# Side-chain substitutions in a nanobody against a Pseudomonas DUF1652 protein

The surface covered by this nanobody (VHH) was mainly one face of a helix in a DUF1652 domain-containing protein from Pseudomonas. Leucine, methionine and valine formed a hydrophobic strip there, bordered by polar side chains and neighboring loops.

Target sequence: MDTMSKSELEAVLSNHLPQCAIVCSVNVDSTLSIEVTSPDKHQFTIANVDRRQYCGEAGTSRLVHEILKEMVMSRQSSNLT

Starting nanobody: EVKLVESGGGLVQPGGSLRLSCAASGFTSSRILMGWYRQTPGKQRDLVADILNAESISYGDSVKGRFTISRDNTKNTVYLQMNSLKPEDTAVYYCAALDFGDTFALYWGQGTQVTVSS

A model of the two together, with the target as the first chain:
Amino acid sequence: MDTMSKSELEAVLSNHLPQCAIVCSVNVDSTLSIEVTSPDKHQFTIANVDRRQYCGEAGTSRLVHEILKEMVMSRQSSNLT
Amino acid sequence: EVKLVESGGGLVQPGGSLRLSCAASGFTSSRILMGWYRQTPGKQRDLVADILNAESISYGDSVKGRFTISRDNTKNTVYLQMNSLKPEDTAVYYCAALDFGDTFALYWGQGTQVTVSS
């Protein structure tokens, strides 16, 4: 419960964000980098994710929020209209 | 069609308060991240606050403890209560909505001016 595998987390996130491509990779320190590609091909990465902070449904919801927040922040320089 | 309508901006003295509102219409899903951003001339829009749901809210570092975001889930309306206002809070405040339920489109309102000056 405390530690989903990389593949399990990819599946959970993809279920929440089915229009996005989600790829996780494991860093040397066992944190994750999460690469997200939205339907309009905009791509960004969330680094240094500690899986232990995002366990359970509430934890998954917080991680989805962080992904969506970064999606807005990363778009603002290219989508300021 | 999707529309975001901001209101509540204005001129206020330092230490004062304002309450901004953003009414969203035209969305076909309930999967929407809403938030407030602010912009000064020549700069990018900075996050002020966003809200995914009542249990998942973010604030910019400079406004924590002074601003409170809330959301009326029945109307897709978000509010920003701004207390202890400082001249540094002077900016155009924009409502933003990201539809993550289908299109992943990002919508912006027209902006409302907040001016904090003695």

Every structure here was generated by a model, and every effect on binding was predicted by scoring those structures, not measured.

At the start, the binder's CDR2 loop gathered around target H65, while CDR1 reached target H16 and L68. CDR3 lay across target L68, M71 and V72 and extended to the loops, and the framework met the helix from K69 to Q76. Each design was made from, and compared with, the best sequence so far, called the parent sequence.

## L33A

Predicted affinity fell with L33A in CDR1. The leucine had rested against target L68, which alanine hardly reached. Shortening the side chain probably left part of the hydrophobic strip uncovered.

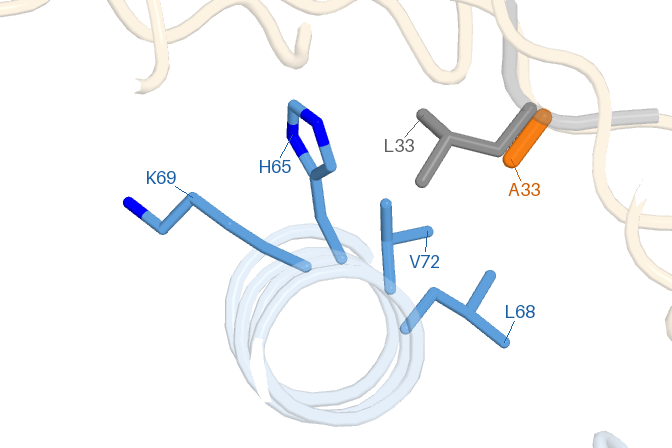
L33A beside target H65, L68, K69 and V72, with the old side chain gray, the new one orange and target residues blue. Dashes in these pictures mark polar contacts in a single prediction; the description keeps to bonds found in a majority of the models.

## R31Y + S58R

The design carrying R31Y + S58R ranked worse. In CDR1, tyrosine gave up the arginine's hydrogen bond to the backbone of target H16 and found no lasting partner. In CDR2, the new arginine formed a salt bridge with target E66 but also lay against the positively charged target K69. Binder F104 lost contact with target Q19 as well. Either the missing bond or charge repulsion could have outweighed the salt bridge.

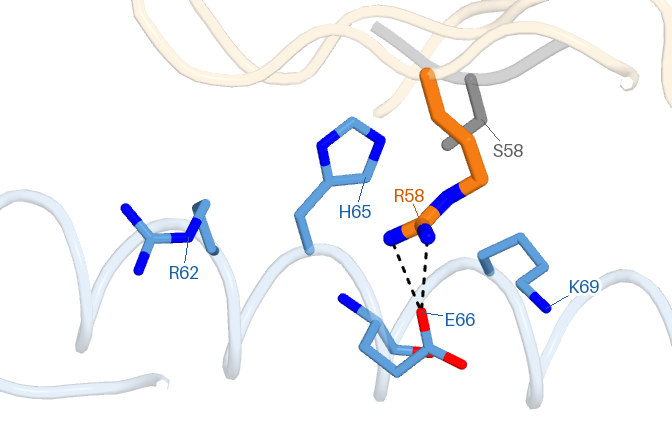
S58R with target R62, H65, E66 and K69.

## L98I + L106A

Combining L98I + L106A in CDR3 made the nanobody less likely to bind, by the model. Isoleucine kept the contacts with target L68, M71 and V72, whereas alanine lost target V72 and only grazed R75. Elsewhere, binder L33 gained target H65, and binder R31 lost its backbone partner. Reduced packing at 106 was a plausible cause, though the two substitutions were not separated.

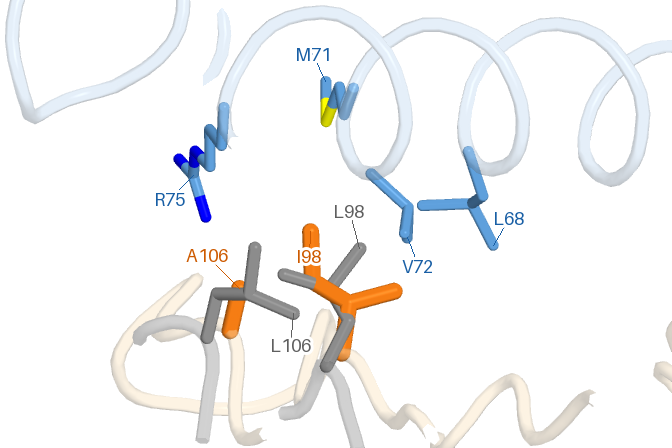
L98I + L106A with target L68, M71, V72 and R75.

## L106I

L106I left predicted affinity about the same, and the parent sequence was kept. Like leucine, isoleucine lay against target V72 and R75, although binder F104 slipped off target L17. The position seemed to accept different branching when hydrophobic bulk was preserved.

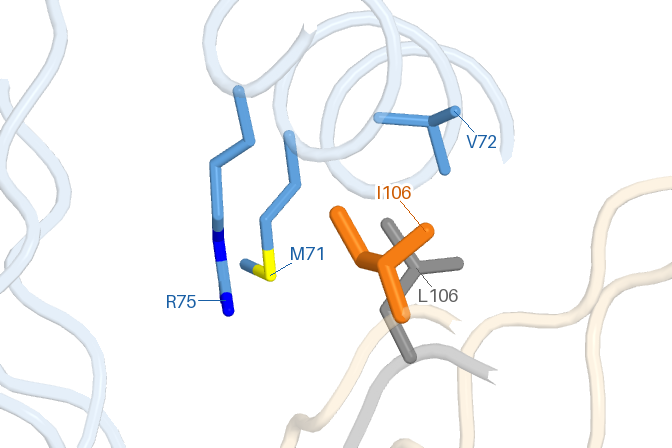
L106I near target M71, V72 and R75.

## F100P

F100P in CDR3 was inferior by the score. Proline still touched target L68, but other contacts shifted. Binder F104 traded target Q19 for P18 and L68, binder Q44 reached target L80, and binder R31 lost its hydrogen bond to target H16. Proline is smaller and restricts the backbone, so it may have reshaped the loop unfavorably despite the added contacts.

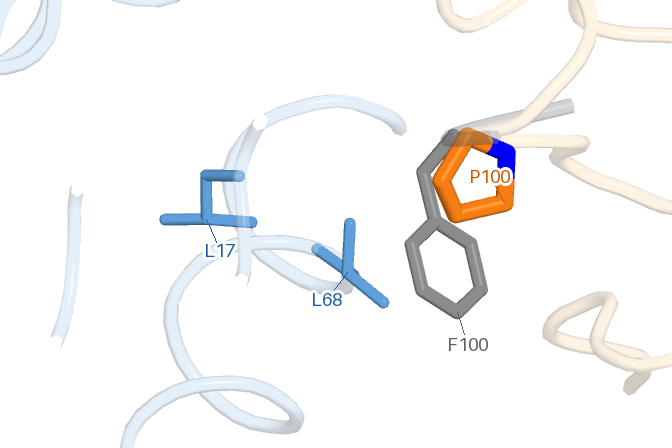
F100P alongside target L17 and L68.

## L52E + L98V

With L52E + L98V, predicted affinity dropped. Glutamate in CDR2 did not maintain the leucine's contact with target H65, and binder S56 also stopped packing there. Valine at 98 retained target M71 but no longer reached L68 or V72. Both substitutions thinned the nonpolar contact with the helix, so either could have been responsible.

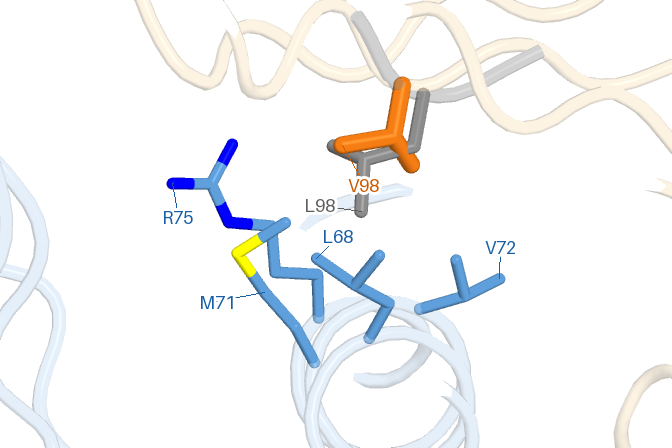
L98V with target L68, M71, V72 and R75.

## L33R + S56I

L33R + S56I ranked far worse than the parent sequence. Arginine still met target L68, placing a charged residue against a hydrophobic one. Isoleucine at 56 lost the serine's hydrogen bonds and packing with target H65, and binder D50 let go of that histidine too. Disruption of this polar cluster may explain the large fall, though neither substitution could be blamed alone.

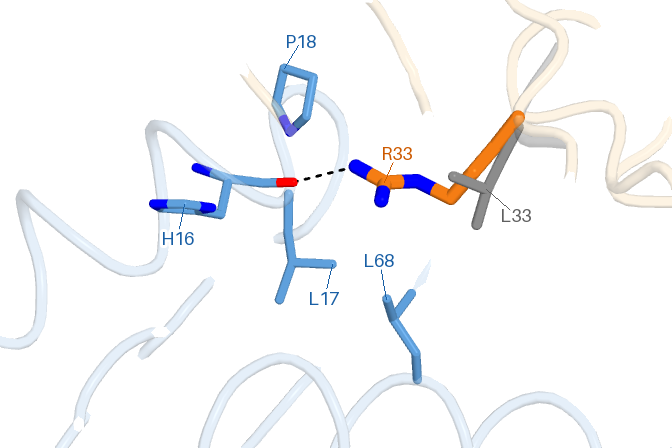
L33R with target H16, L17, P18 and L68, the old binder laid onto the new pose.

## S56N + D102E

Predicted affinity rose with S56N + D102E, and this design became the parent sequence. In CDR2, asparagine hydrogen-bonded to target S61 instead of H65 while packing against both. In CDR3, glutamate only brushed target Q19 and P39, much as aspartate had brushed Q19, and binder F104 lost its Q19 contact. The longer polar reach of asparagine looked the likelier explanation, but it was not tested alone.

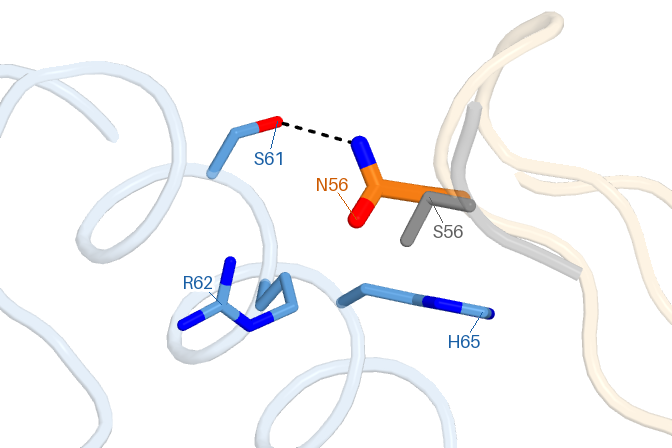
S56N beside target S61, R62 and H65.

## E102Q

E102Q ranked level with the new parent sequence and was not retained. Glutamine made only glancing contact with target Q19, suggesting that charge mattered little at this peripheral position. Binder F104 regained target Q19 and binder W108 met target Q76, without evident benefit.

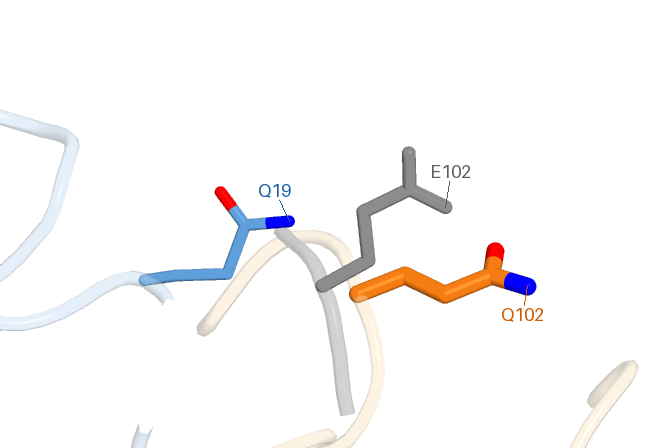
E102Q next to target Q19.

## S58T

By the model, S58T was about as likely to bind as the parent sequence, so serine stayed. That serine had by now formed a hydrogen bond to target K69, and threonine packed against the lysine instead. One modest interaction apparently compensated for the other.

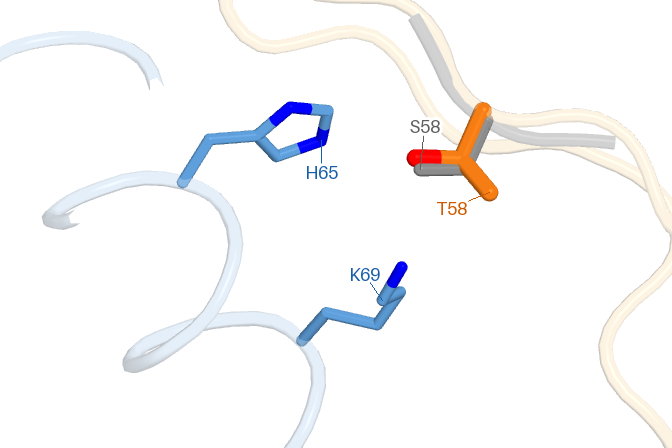
S58T with target H65 and K69.

## D50H

D50H in CDR2 lowered predicted affinity. Aspartate had both touched and hydrogen-bonded to target H65, whereas histidine lay against target K69 and V72. Binder S58 lost its bond to target K69, while binder Y37 gained contact with target Q76. The new packing seemed a poor exchange for well-placed hydrogen bonds.

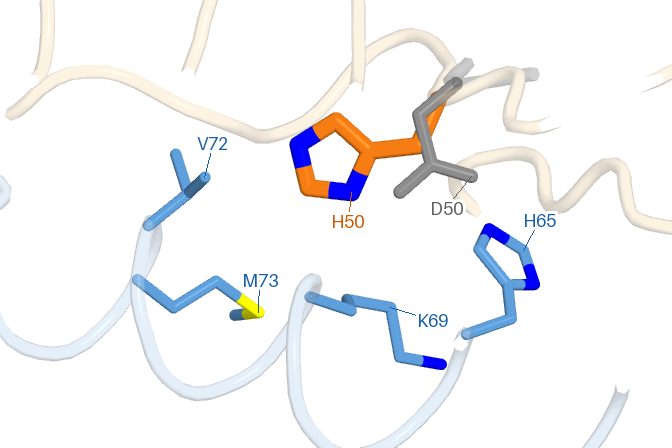
D50H among target H65, K69, V72 and M73.

## F104P

F104P in CDR3 was superior by the score and was carried forward. Phenylalanine had contacted target L17, C20, P39 and M71, with a backbone hydrogen bond to R75. Proline gave up that bond and settled against target C20, S38 and M71. Meanwhile, binder D50 and S58 gained packing with target K69, and binder L52 with target L68. A compact, rigid residue here may have let CDR2 sit closer to the helix.

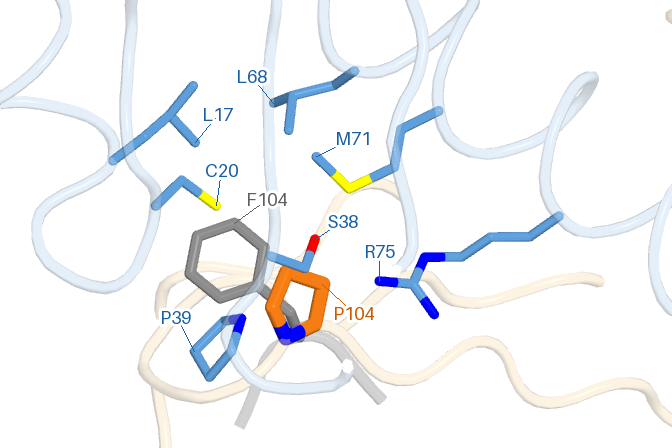
F104P with target L17, C20, S38, P39, M71 and R75.

## A105Y

Adding A105Y in CDR3 made the design more likely to bind, by the model, and it joined the parent sequence. Alanine had no consistent partner, but tyrosine reached target T81. Neighboring binder L106 left target R75 to pack against T81 and form a backbone-to-backbone hydrogen bond with it. The aromatic ring probably helped hold the target's C-terminal end beside the loop.

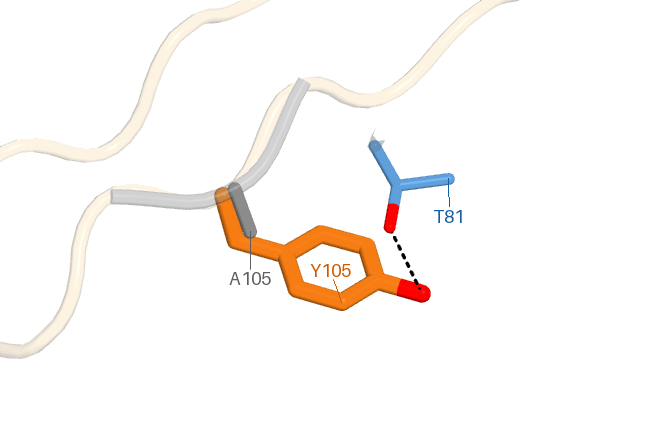
A105Y beside target T81.

## D50Y + N53P

Predicted affinity fell steeply with D50Y + N53P in CDR2. The model could not place this nanobody reliably, so no new contacts could be interpreted. In the parent sequence, D50 had bonded to target H65, while N53 had only skimmed target S61. Crowding by tyrosine and loop distortion by proline were both possible, but remained conjecture.

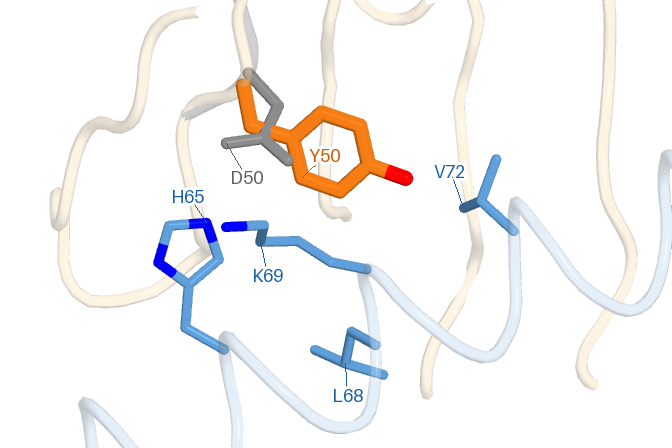
D50Y with target H65, L68, K69 and V72, the variant laid onto the earlier design's pose.

## L52T

The L52T design ranked worse. Leucine had spanned target H65 and L68, while threonine reached only H65. The shorter, more polar side chain presumably covered the edge of the hydrophobic strip less well.

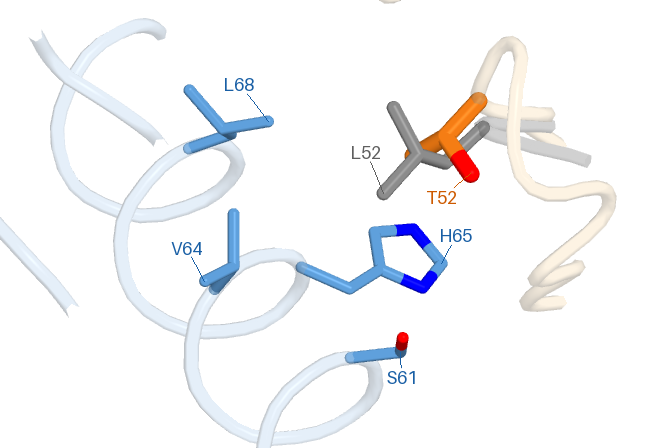
L52T near target S61, V64, H65 and L68.

## R31K

Predicted affinity held steady with R31K, and arginine was kept. In this parent sequence, R31 hydrogen-bonded to the backbone of target N15 and leaned on target P18. Lysine preserved the bond without the packing, suggesting that a long hydrogen-bond donor was the main requirement.

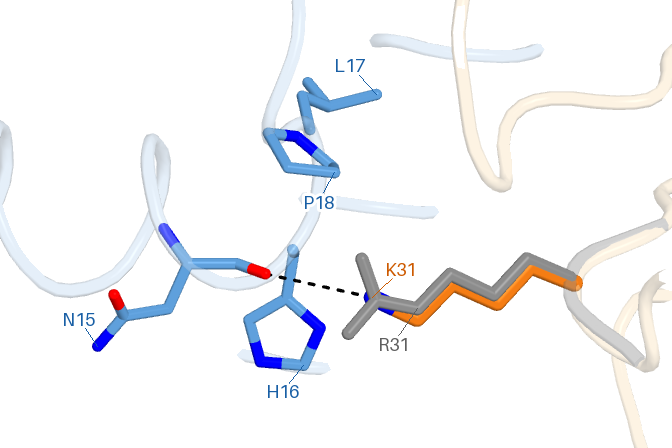
R31K with target N15, H16, L17 and P18.

## E102T + P104F

E102T + P104F was far inferior by the score. Threonine, like glutamate, scarcely met target Q19. The restored phenylalanine recovered its loop contacts and its backbone bond to target R75, but binder D50 and S58 lost their packing with target K69, as did binder L52 with target L68. This mirrored F104P and pointed to position 104, although a contribution from E102T could not be excluded.

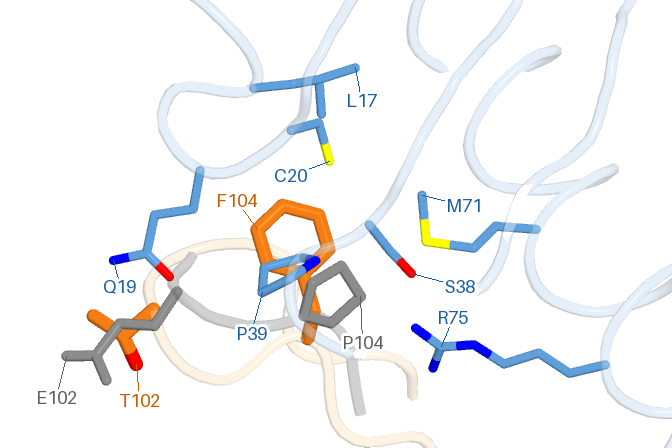
E102T + P104F with target L17, Q19, C20, S38, P39, M71 and R75.

## S56N + D102E + F104P + A105Y

The best design overall carried S56N + D102E + F104P + A105Y. It ranked far better than the start, and its interface was modelled with confidence.

Final nanobody: EVKLVESGGGLVQPGGSLRLSCAASGFTSSRILMGWYRQTPGKQRDLVADILNAENISYGDSVKGRFTISRDNTKNTVYLQMNSLKPEDTAVYYCAALDFGETPYLYWGQGTQVTVSS

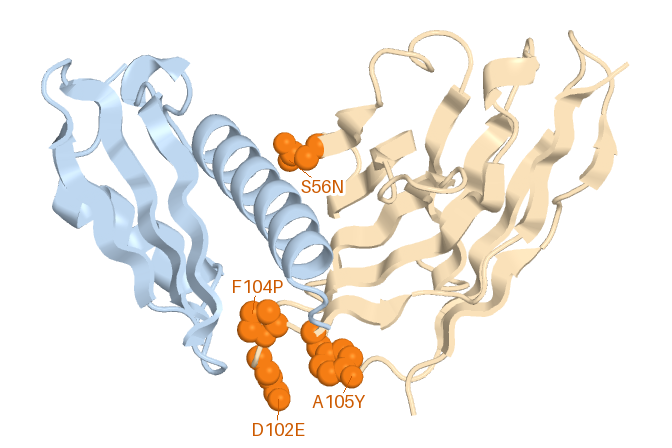
The whole final complex, with the target pale blue, the binder pale orange and side chains that differ from the start as orange spheres.

## What this target wants from a binder

The predictions favored substantial hydrophobic side chains over target L68, M71 and V72, supplied by binder L33, L52, L98, F100 and L106. Isoleucine was tolerated at 106, but every design that shrank one of these residues ranked worse, alone or with another substitution.

Along the polar border, the model preferred small hydrogen-bonding residues: binder D50 for target H65, N56 for target S61, and serine at 58 for target K69, where threonine served equally. Arginine or lysine at binder 31 suited the target backbone near N15. Framework residues Y37, Q44 and R45 met target V72, S77 and Q76, respectively, but were never varied.

In CDR3, the predictions favored proline at 104 against target C20, S38 and M71, and tyrosine at 105 against target T81, while charge at 102 seemed unimportant. Proline's benefit was specific to its site, since it lowered predicted affinity at 100. The rankings also argued against rings at binder 50 and, less certainly because those substitutions came in pairs, against charges at 33, 52 or 58 and a hydrophobic residue at 56.